User: The target is probable 2-phosphosulfolactate phosphatase from Paenibacillus.

Target sequence: MQVDVIASVNEARAIELANRTVIVIDVLRATSTIITALAHGASGILPVETVQQAKQAARDGDITGGERNCKKIPGFDAGNSPFEYMGESVYGKRVVLTTSNGTRAIHKASKADVILAGAFLNASECARTAYQLRKDIAVLCAGTQDEFAFEDALCAGLIVAELFRLGRQEQEMRTNDLGSILVSAYRHHEGAIPEALLACSGGMRLAKLGYANDVEYCAGIDTVSVVPVWVQQMMLPFAT

Starting minibinder sequence: GLNYNVSKEEFREFLKDMFDFPEEFVEKFLEVYEKKGDEEDFRKVLEEYVKENPIDPDVFELIIKYIIEELQ

Here is the predicted structure of the unmutated complex.
Amino acid sequence: MQVDVIASVNEARAIELANRTVIVIDVLRATSTIITALAHGASGILPVETVQQAKQAARDGDITGGERNCKKIPGFDAGNSPFEYMGESVYGKRVVLTTSNGTRAIHKASKADVILAGAFLNASECARTAYQLRKDIAVLCAGTQDEFAFEDALCAGLIVAELFRLGRQEQEMRTNDLGSILVSAYRHHEGAIPEALLACSGGMRLAKLGYANDVEYCAGIDTVSVVPVWVQQMMLPFAT
Amino acid sequence: GLNYNVSKEEFREFLKDMFDFPEEFVEKFLEVYEKKGDEEDFRKVLEEYVKENPIDPDVFELIIKYIIEELQ
Repeated sequence: MQVDVIASVNEARAIELANRTVIVIDVLRATSTIITALAHGASGILPVETVQQAKQAARDGDITGGERNCKKIPGFDAGNSPFEYMGESVYGKRVVLTTSNGTRAIHKASKADVILAGAFLNASECARTAYQLRKDIAVLCAGTQDEFAFEDALCAGLIVAELFRLGRQEQEMRTNDLGSILVSAYRHHEGAIPEALLACSGGMRLAKLGYANDVEYCAGIDTVSVVPVWVQQMMLPFAT
Repeated sequence: GLNYNVSKEEFREFLKDMFDFPEEFVEKFLEVYEKKGDEEDFRKVLEEYVKENPIDPDVFELIIKYIIEELQ
């Protein structure tokens, strides 16, 4: 089984995604928010690339969610803080979500056989689900404004490490050079992930805007077991 | 068997909210609903769709599972 890490959406090529399971990662905050909303009973997440698409897609009973420049979109029900998706208000409702990077990353992965959403929150269950699909895997980091994001890469390192653990004594596991480096980077920060995320540029930007608690929450490892899967237009819970 | 605990209109809205099927195929799923079909009947509709719109086999089974769970 081959597991390749792709550092940002700009580096993703269709040939690298085809015939694979793609795990999309946007730790701060898009995939963490998607995972959290589904864990609290949202019926599904409709990720759209633009505010206008969100307005056009939204129906009575939907929750509109999203951000631009880390700020809630005016007139929307919620921003992109995972805490806004933890109440009974999300239960049984469709969430129409648009974010600066994460929703674009999901749509970029459209050539994949299967698309999963990963974060620290569901890292082990996400890795196990991808492993059981028996395809080669691409771990696609969303990045920030098409650039490398420390938190996404660190999470990718954890997911690669988990996939290698799952494959041990079962099959040969291989990764690219970026995957190998990022396993080492994850191991260096193991036991101090919240501190690492608060110190990185993405975490510092969110903390400056009053979202330090979001960063700490998103740094939680394996606190949620939901694995979102792309089904045509929706991120839905992968049913076991 | 399926209990059909939702109305036809509720099932139509479910299909439109959760999936991106052409209207032709939404109507074919609703024809199965009207006949109170079983899982295999819904599966045949999706198999017809896949002939022109390839879907990964694991995603195919997830779609069937979501449809069947809605009707239980």

Expert: All structures and binding effects here are model predictions, so experiments might show something different.

User: If the binder carries Phe19Met, does its binding to the target get stronger?

Expert: Yes, it is predicted to get stronger. In helix 1, Phe19 rests against target Val231 and makes a backbone hydrogen bond to target Gln233, whereas Met19 makes one to target Gln232. Other contacts shift too: binder Met18 moves from target Leu236 to Met234, binder Tyr66 gains target Val231, and binder Asp20 and Phe21 leave Gln232. The flexible methionine may let this region settle better. This design becomes the baseline.

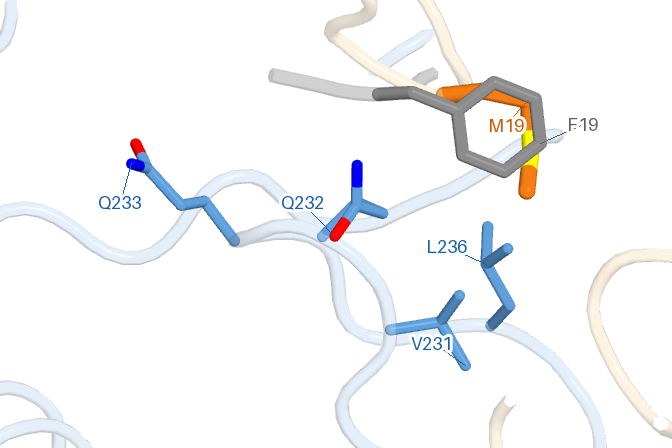
Phe19Met, with the old side chain gray, the new one orange, and target Val231, Gln232, Gln233 and Leu236 blue. The close-ups each come from a single predicted structure, whose polar contacts are dashed; some don't hold up in repeat predictions, and the text doesn't count them.

User: How does Leu62Tyr change the interaction with the target?

Expert: It is predicted to weaken it greatly. Leu62, in helix 4, sits against target Val229, Phe238 and Ala239, while the tyrosine design has no reliable bound structure. A large ring with a polar tip probably fits this nonpolar patch poorly. Leu62 stays.

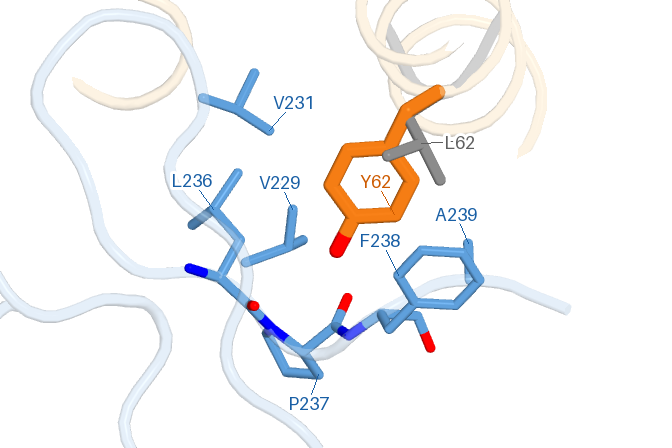
Leu62Tyr overlaid on the baseline pose, near target Val229, Phe238 and Ala239.

User: Does the Ile63Gln design bind less or more avidly than the baseline?

Expert: Far less avidly, by prediction. Ile63 in helix 4 touches target Val231, and with glutamine the binder cannot be placed with confidence. A polar amide is likely a poor partner for valine, so Ile63 is kept.

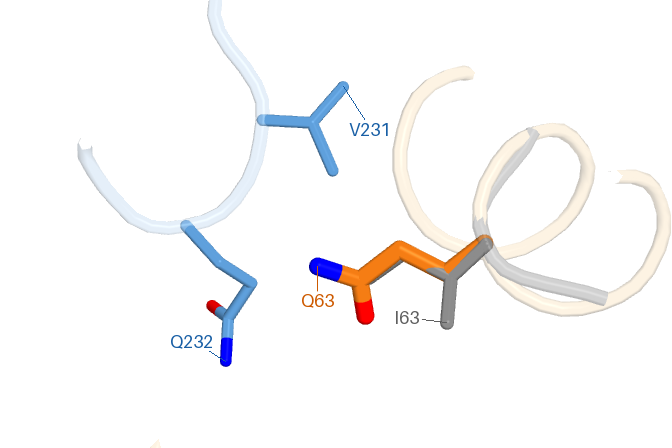
Ile63Gln overlaid on the baseline pose, beside target Val231 and Gln232.

User: How does Asp17Glu change the binder's engagement with the target?

Expert: It sharply weakens predicted engagement. Asp17 in helix 1 forms a salt bridge with target Arg59 and a backbone hydrogen bond to target Arg94. Glutamate keeps the charge yet yields no convincing complex, which suggests that side-chain length matters here. Asp17 remains.

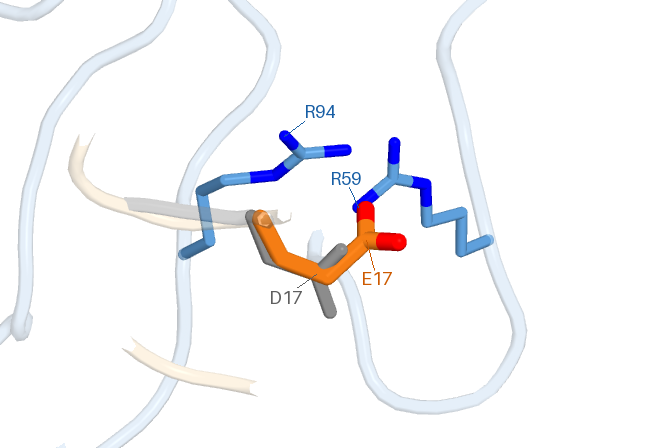
Asp17Glu overlaid on the baseline pose, with target Arg59 and Arg94.

User: Is the Tyr66Ser design predicted to bind more strongly?

Expert: No, it is predicted to bind much more weakly. Tyr66 in helix 4 lies across target Val231, Leu236 and Ala239 and hydrogen bonds to the backbone of target Pro237. Serine gives no dependable pose, presumably being too short for either role. Tyr66 stays.

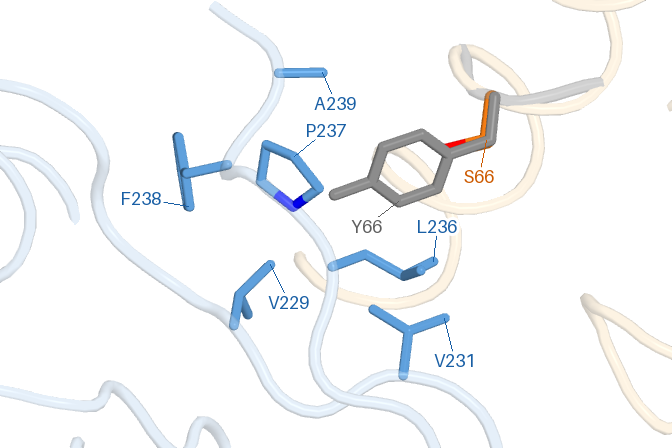
Tyr66Ser overlaid on the baseline pose, near target Val231, Leu236, Pro237 and Ala239.

User: Does Val59Ile disrupt binding to the target?

Expert: No, it greatly enhances predicted binding. Val59 in helix 4 only grazes target Asp113, Val114 and Val231, but Ile59 settles against Val114. The extra carbon seems to close a gap while keeping the branched, nonpolar character. The baseline now carries Phe19Met/Val59Ile.

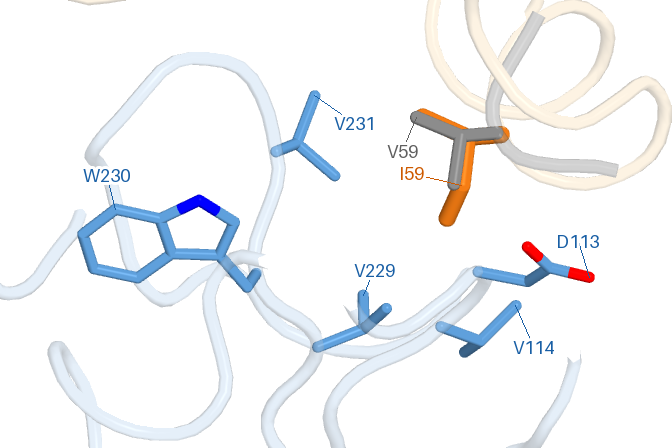
Val59Ile, with target Asp113, Val114 and Val231.

User: If the binder carries Met19Phe, does its binding get stronger?

Expert: No, predicted binding weakens greatly instead. The restored phenylalanine touches target Val231 but gives up the backbone hydrogen bond to target Gln232. Binder Met18 trades target Arg94 for Leu236, binder Asp20 loses its hydrogen bond to target Gln233, and binder Tyr66 loses Val231. The ring may compete with Tyr66 for that valine. Met19 is retained.

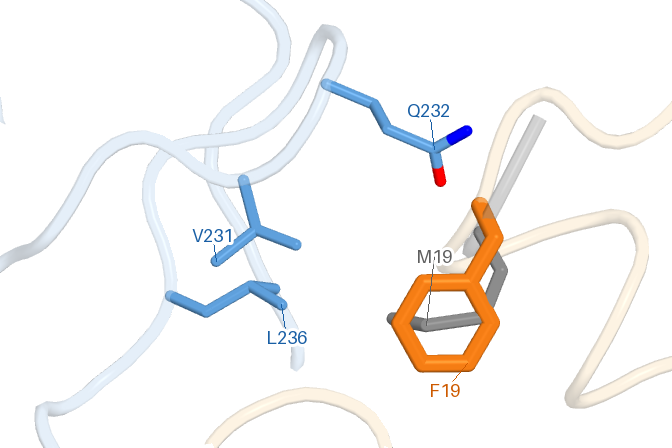
Met19Phe, with target Val231, Gln232 and Leu236.

User: How does Leu62Ile change the interaction?

Expert: It is expected to weaken it. Isoleucine keeps target Val229 and Phe238 but misses Ala239, and binder Tyr66 loses target Val231 and Ala239. Target Gln233 also swaps its hydrogen bond with binder Asp20 for a backbone one with binder Asp17. Branching closer to the backbone may shift how helix 4 sits. Leu62 stays.

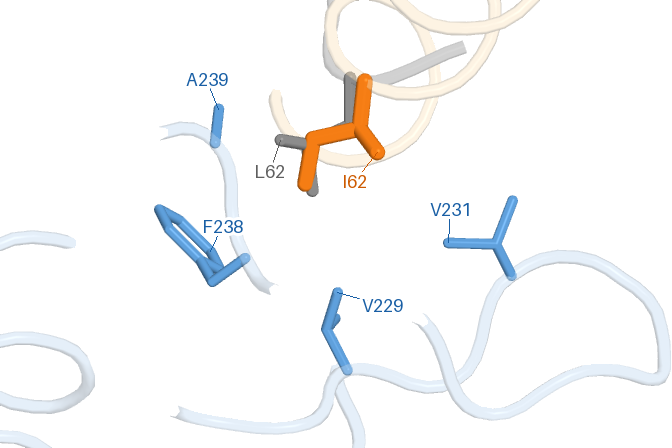
Leu62Ile, with target Val229, Val231, Phe238 and Ala239.

User: Does the Asp58Lys design bind less or more avidly than the baseline?

Expert: Less avidly, as modelled. Either residue at this helix 4 position touches target Leu133, so the contacts don't explain the drop. Repulsion from nearby target Lys135 is one possibility. Asp58 is kept.

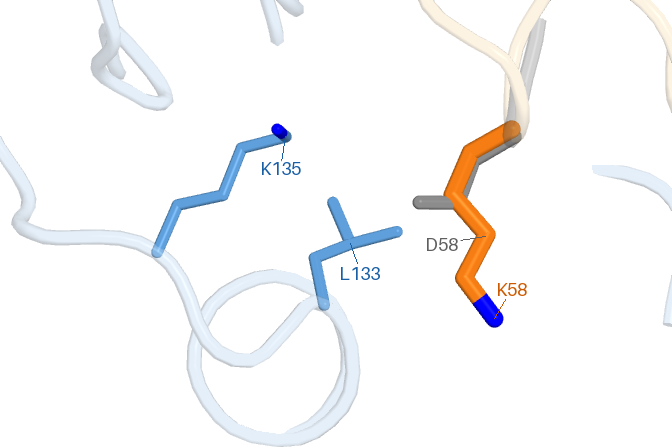
Asp58Lys, with target Leu133 and Lys135.

User: How does Leu62Phe change engagement with the target?

Expert: It weakens computed engagement by a wide margin. The ring keeps target Val229 and Phe238, loses Ala239 and spreads onto Val231, Leu236 and Pro237, while binder Tyr66 loses target Val231 and Ala239. Phenylalanine seems to intrude on the surface its neighbor uses, so wider contact need not mean a better fit. The baseline is unchanged.

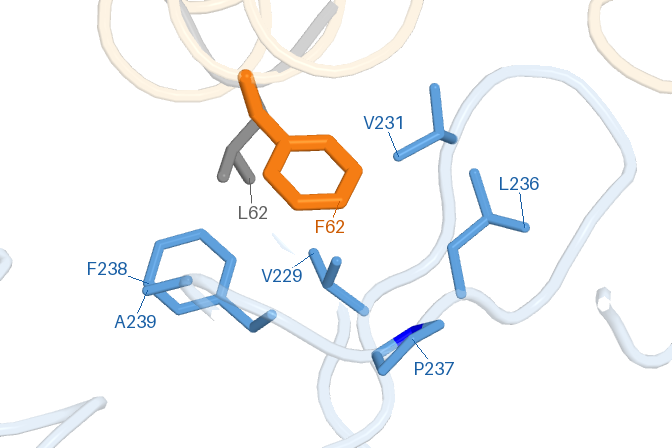
Leu62Phe, with target Val229, Val231 and Leu236 through Ala239.

User: Is the Met19Ile design predicted to bind more strongly?

Expert: No, its predicted binding is far weaker. Met19 makes the backbone hydrogen bond to target Gln232, whereas isoleucine leaves the binder's placement uncertain. Being nonpolar appears insufficient here, and an unbranched shape may matter too. Met19 stays.

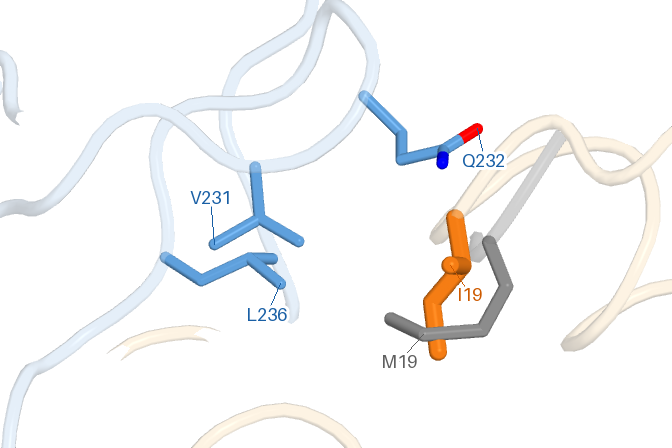
Met19Ile, with target Val231, Gln232 and Leu236.

User: Does Met19Lys disrupt binding?

Expert: Yes, predicted binding is severely disrupted. No trustworthy complex emerges to show whether the bond to target Gln232 survives. Lysine is flexible and unbranched like methionine, but its charge is probably unwelcome near target Leu236. Met19 again remains.

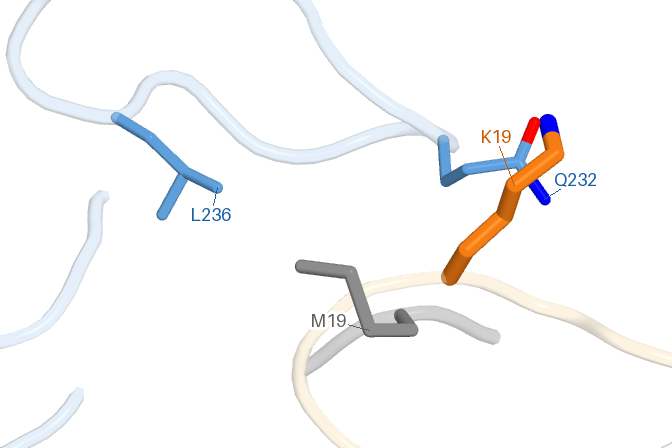
Met19Lys overlaid on the baseline pose, with target Gln232 and Leu236.

User: If the binder carries Asp20Phe, does its binding get stronger?

Expert: Yes, it is computed to get stronger. In the loop after helix 1, Asp20 hydrogen bonds to target Gln233. Phe20 instead lies against target Leu46, Gln233 and Met234, and covering this largely nonpolar surface probably outweighs the lost bond. The replacement joins the baseline.

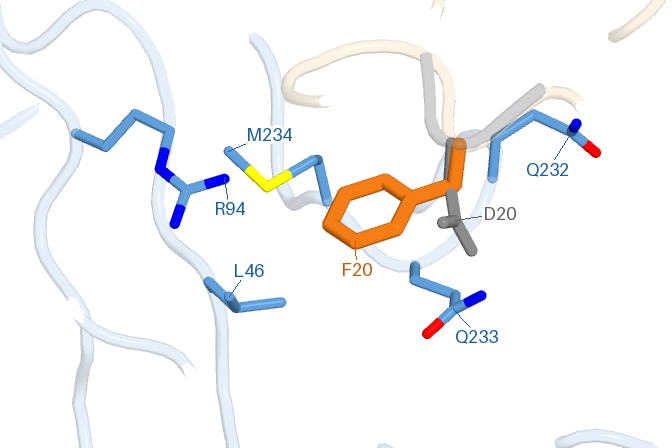
Asp20Phe, with target Leu46, Gln233 and Met234.

User: How does Asp56His change the interaction?

Expert: It is predicted to weaken it. Asp56, in the loop before helix 4, sits against the like-charged target Asp113 but forms a salt bridge with target Lys135. Histidine touches and hydrogen bonds to both. The salt bridge is apparently worth more than those bonds and the relief from repulsion. Asp56 is kept.

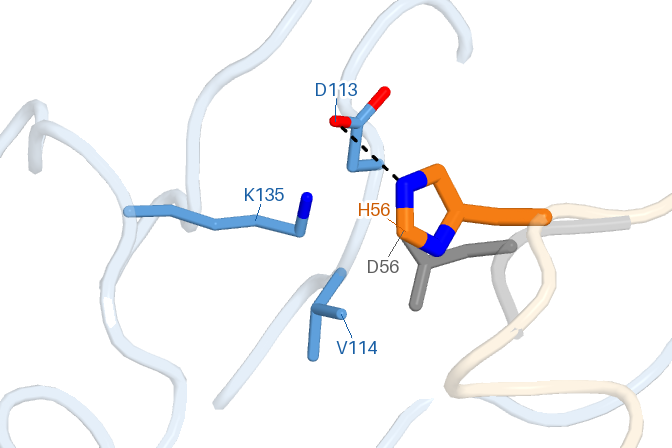
Asp56His, with target Asp113, Val114 and Lys135.

User: Does the Leu62His design bind less or more avidly than the baseline?

Expert: Less avidly, according to the prediction. Histidine keeps target Phe238 and Ala239 and adds a hydrogen bond to the Ala239 backbone, but loses target Val229. The polar bond seems not to repay the lost nonpolar contact. Leu62 stays.

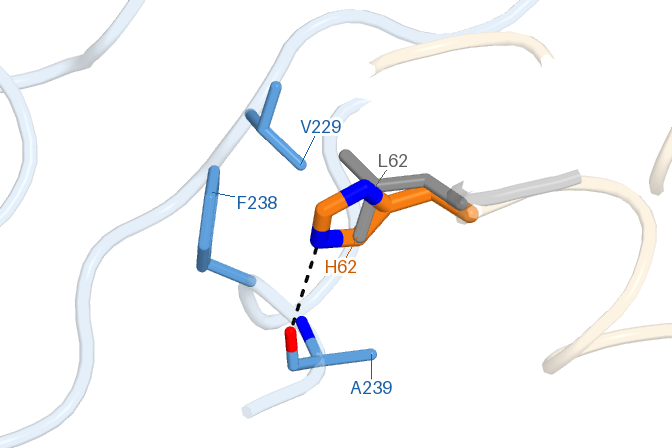
Leu62His, with target Val229, Phe238 and Ala239.

User: Which design is best overall?

Expert: The one carrying Phe19Met/Asp20Phe/Val59Ile, which is predicted to bind far better than the starting binder, with a confidently modelled interface.

Its sequence is: GLNYNVSKEEFREFLKDMMFFPEEFVEKFLEVYEKKGDEEDFRKVLEEYVKENPIDPDIFELIIKYIIEELQ

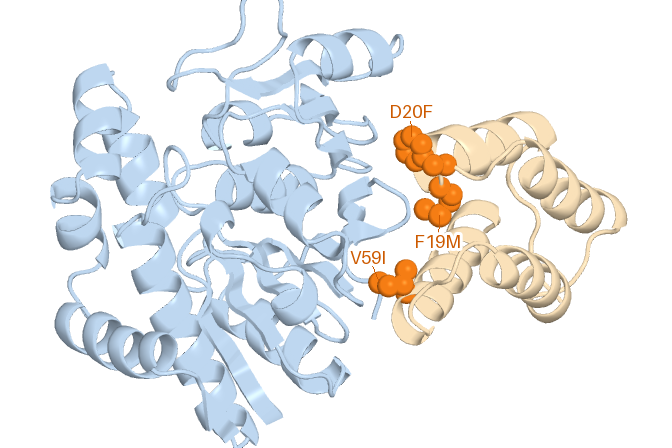
The whole final complex, with the target pale blue, the binder pale orange, and the Phe19Met/Asp20Phe/Val59Ile side chains as orange spheres.

User: What does this target want from a binder?

Expert: The predictions favor closely fitted, mostly nonpolar side chains on binder helix 4: Ile59 against target Val114, Leu62 against target Val229, Phe238 and Ala239, and Ile63 against target Val231. Binder Tyr66 supplies both a broad ring and a hydrogen bond to the backbone of target Pro237.

Around target Gln232 to Met234, they favor flexible, uncharged methionine at binder position 19 and phenylalanine at 20, which also reaches target Leu46. They also favor short acidic side chains facing positive ones: in the final design, binder Asp17 pairs with target Arg59, and binder Asp56 and Asp58 with target Lys135.

On the binder, they argue against rings or isoleucine at 62, a polar amide at 63, a small residue at 66, and phenylalanine, isoleucine or lysine at 19. Lengthening the acid at 17, or giving up the negative charge at 56 or 58, is also expected to weaken binding.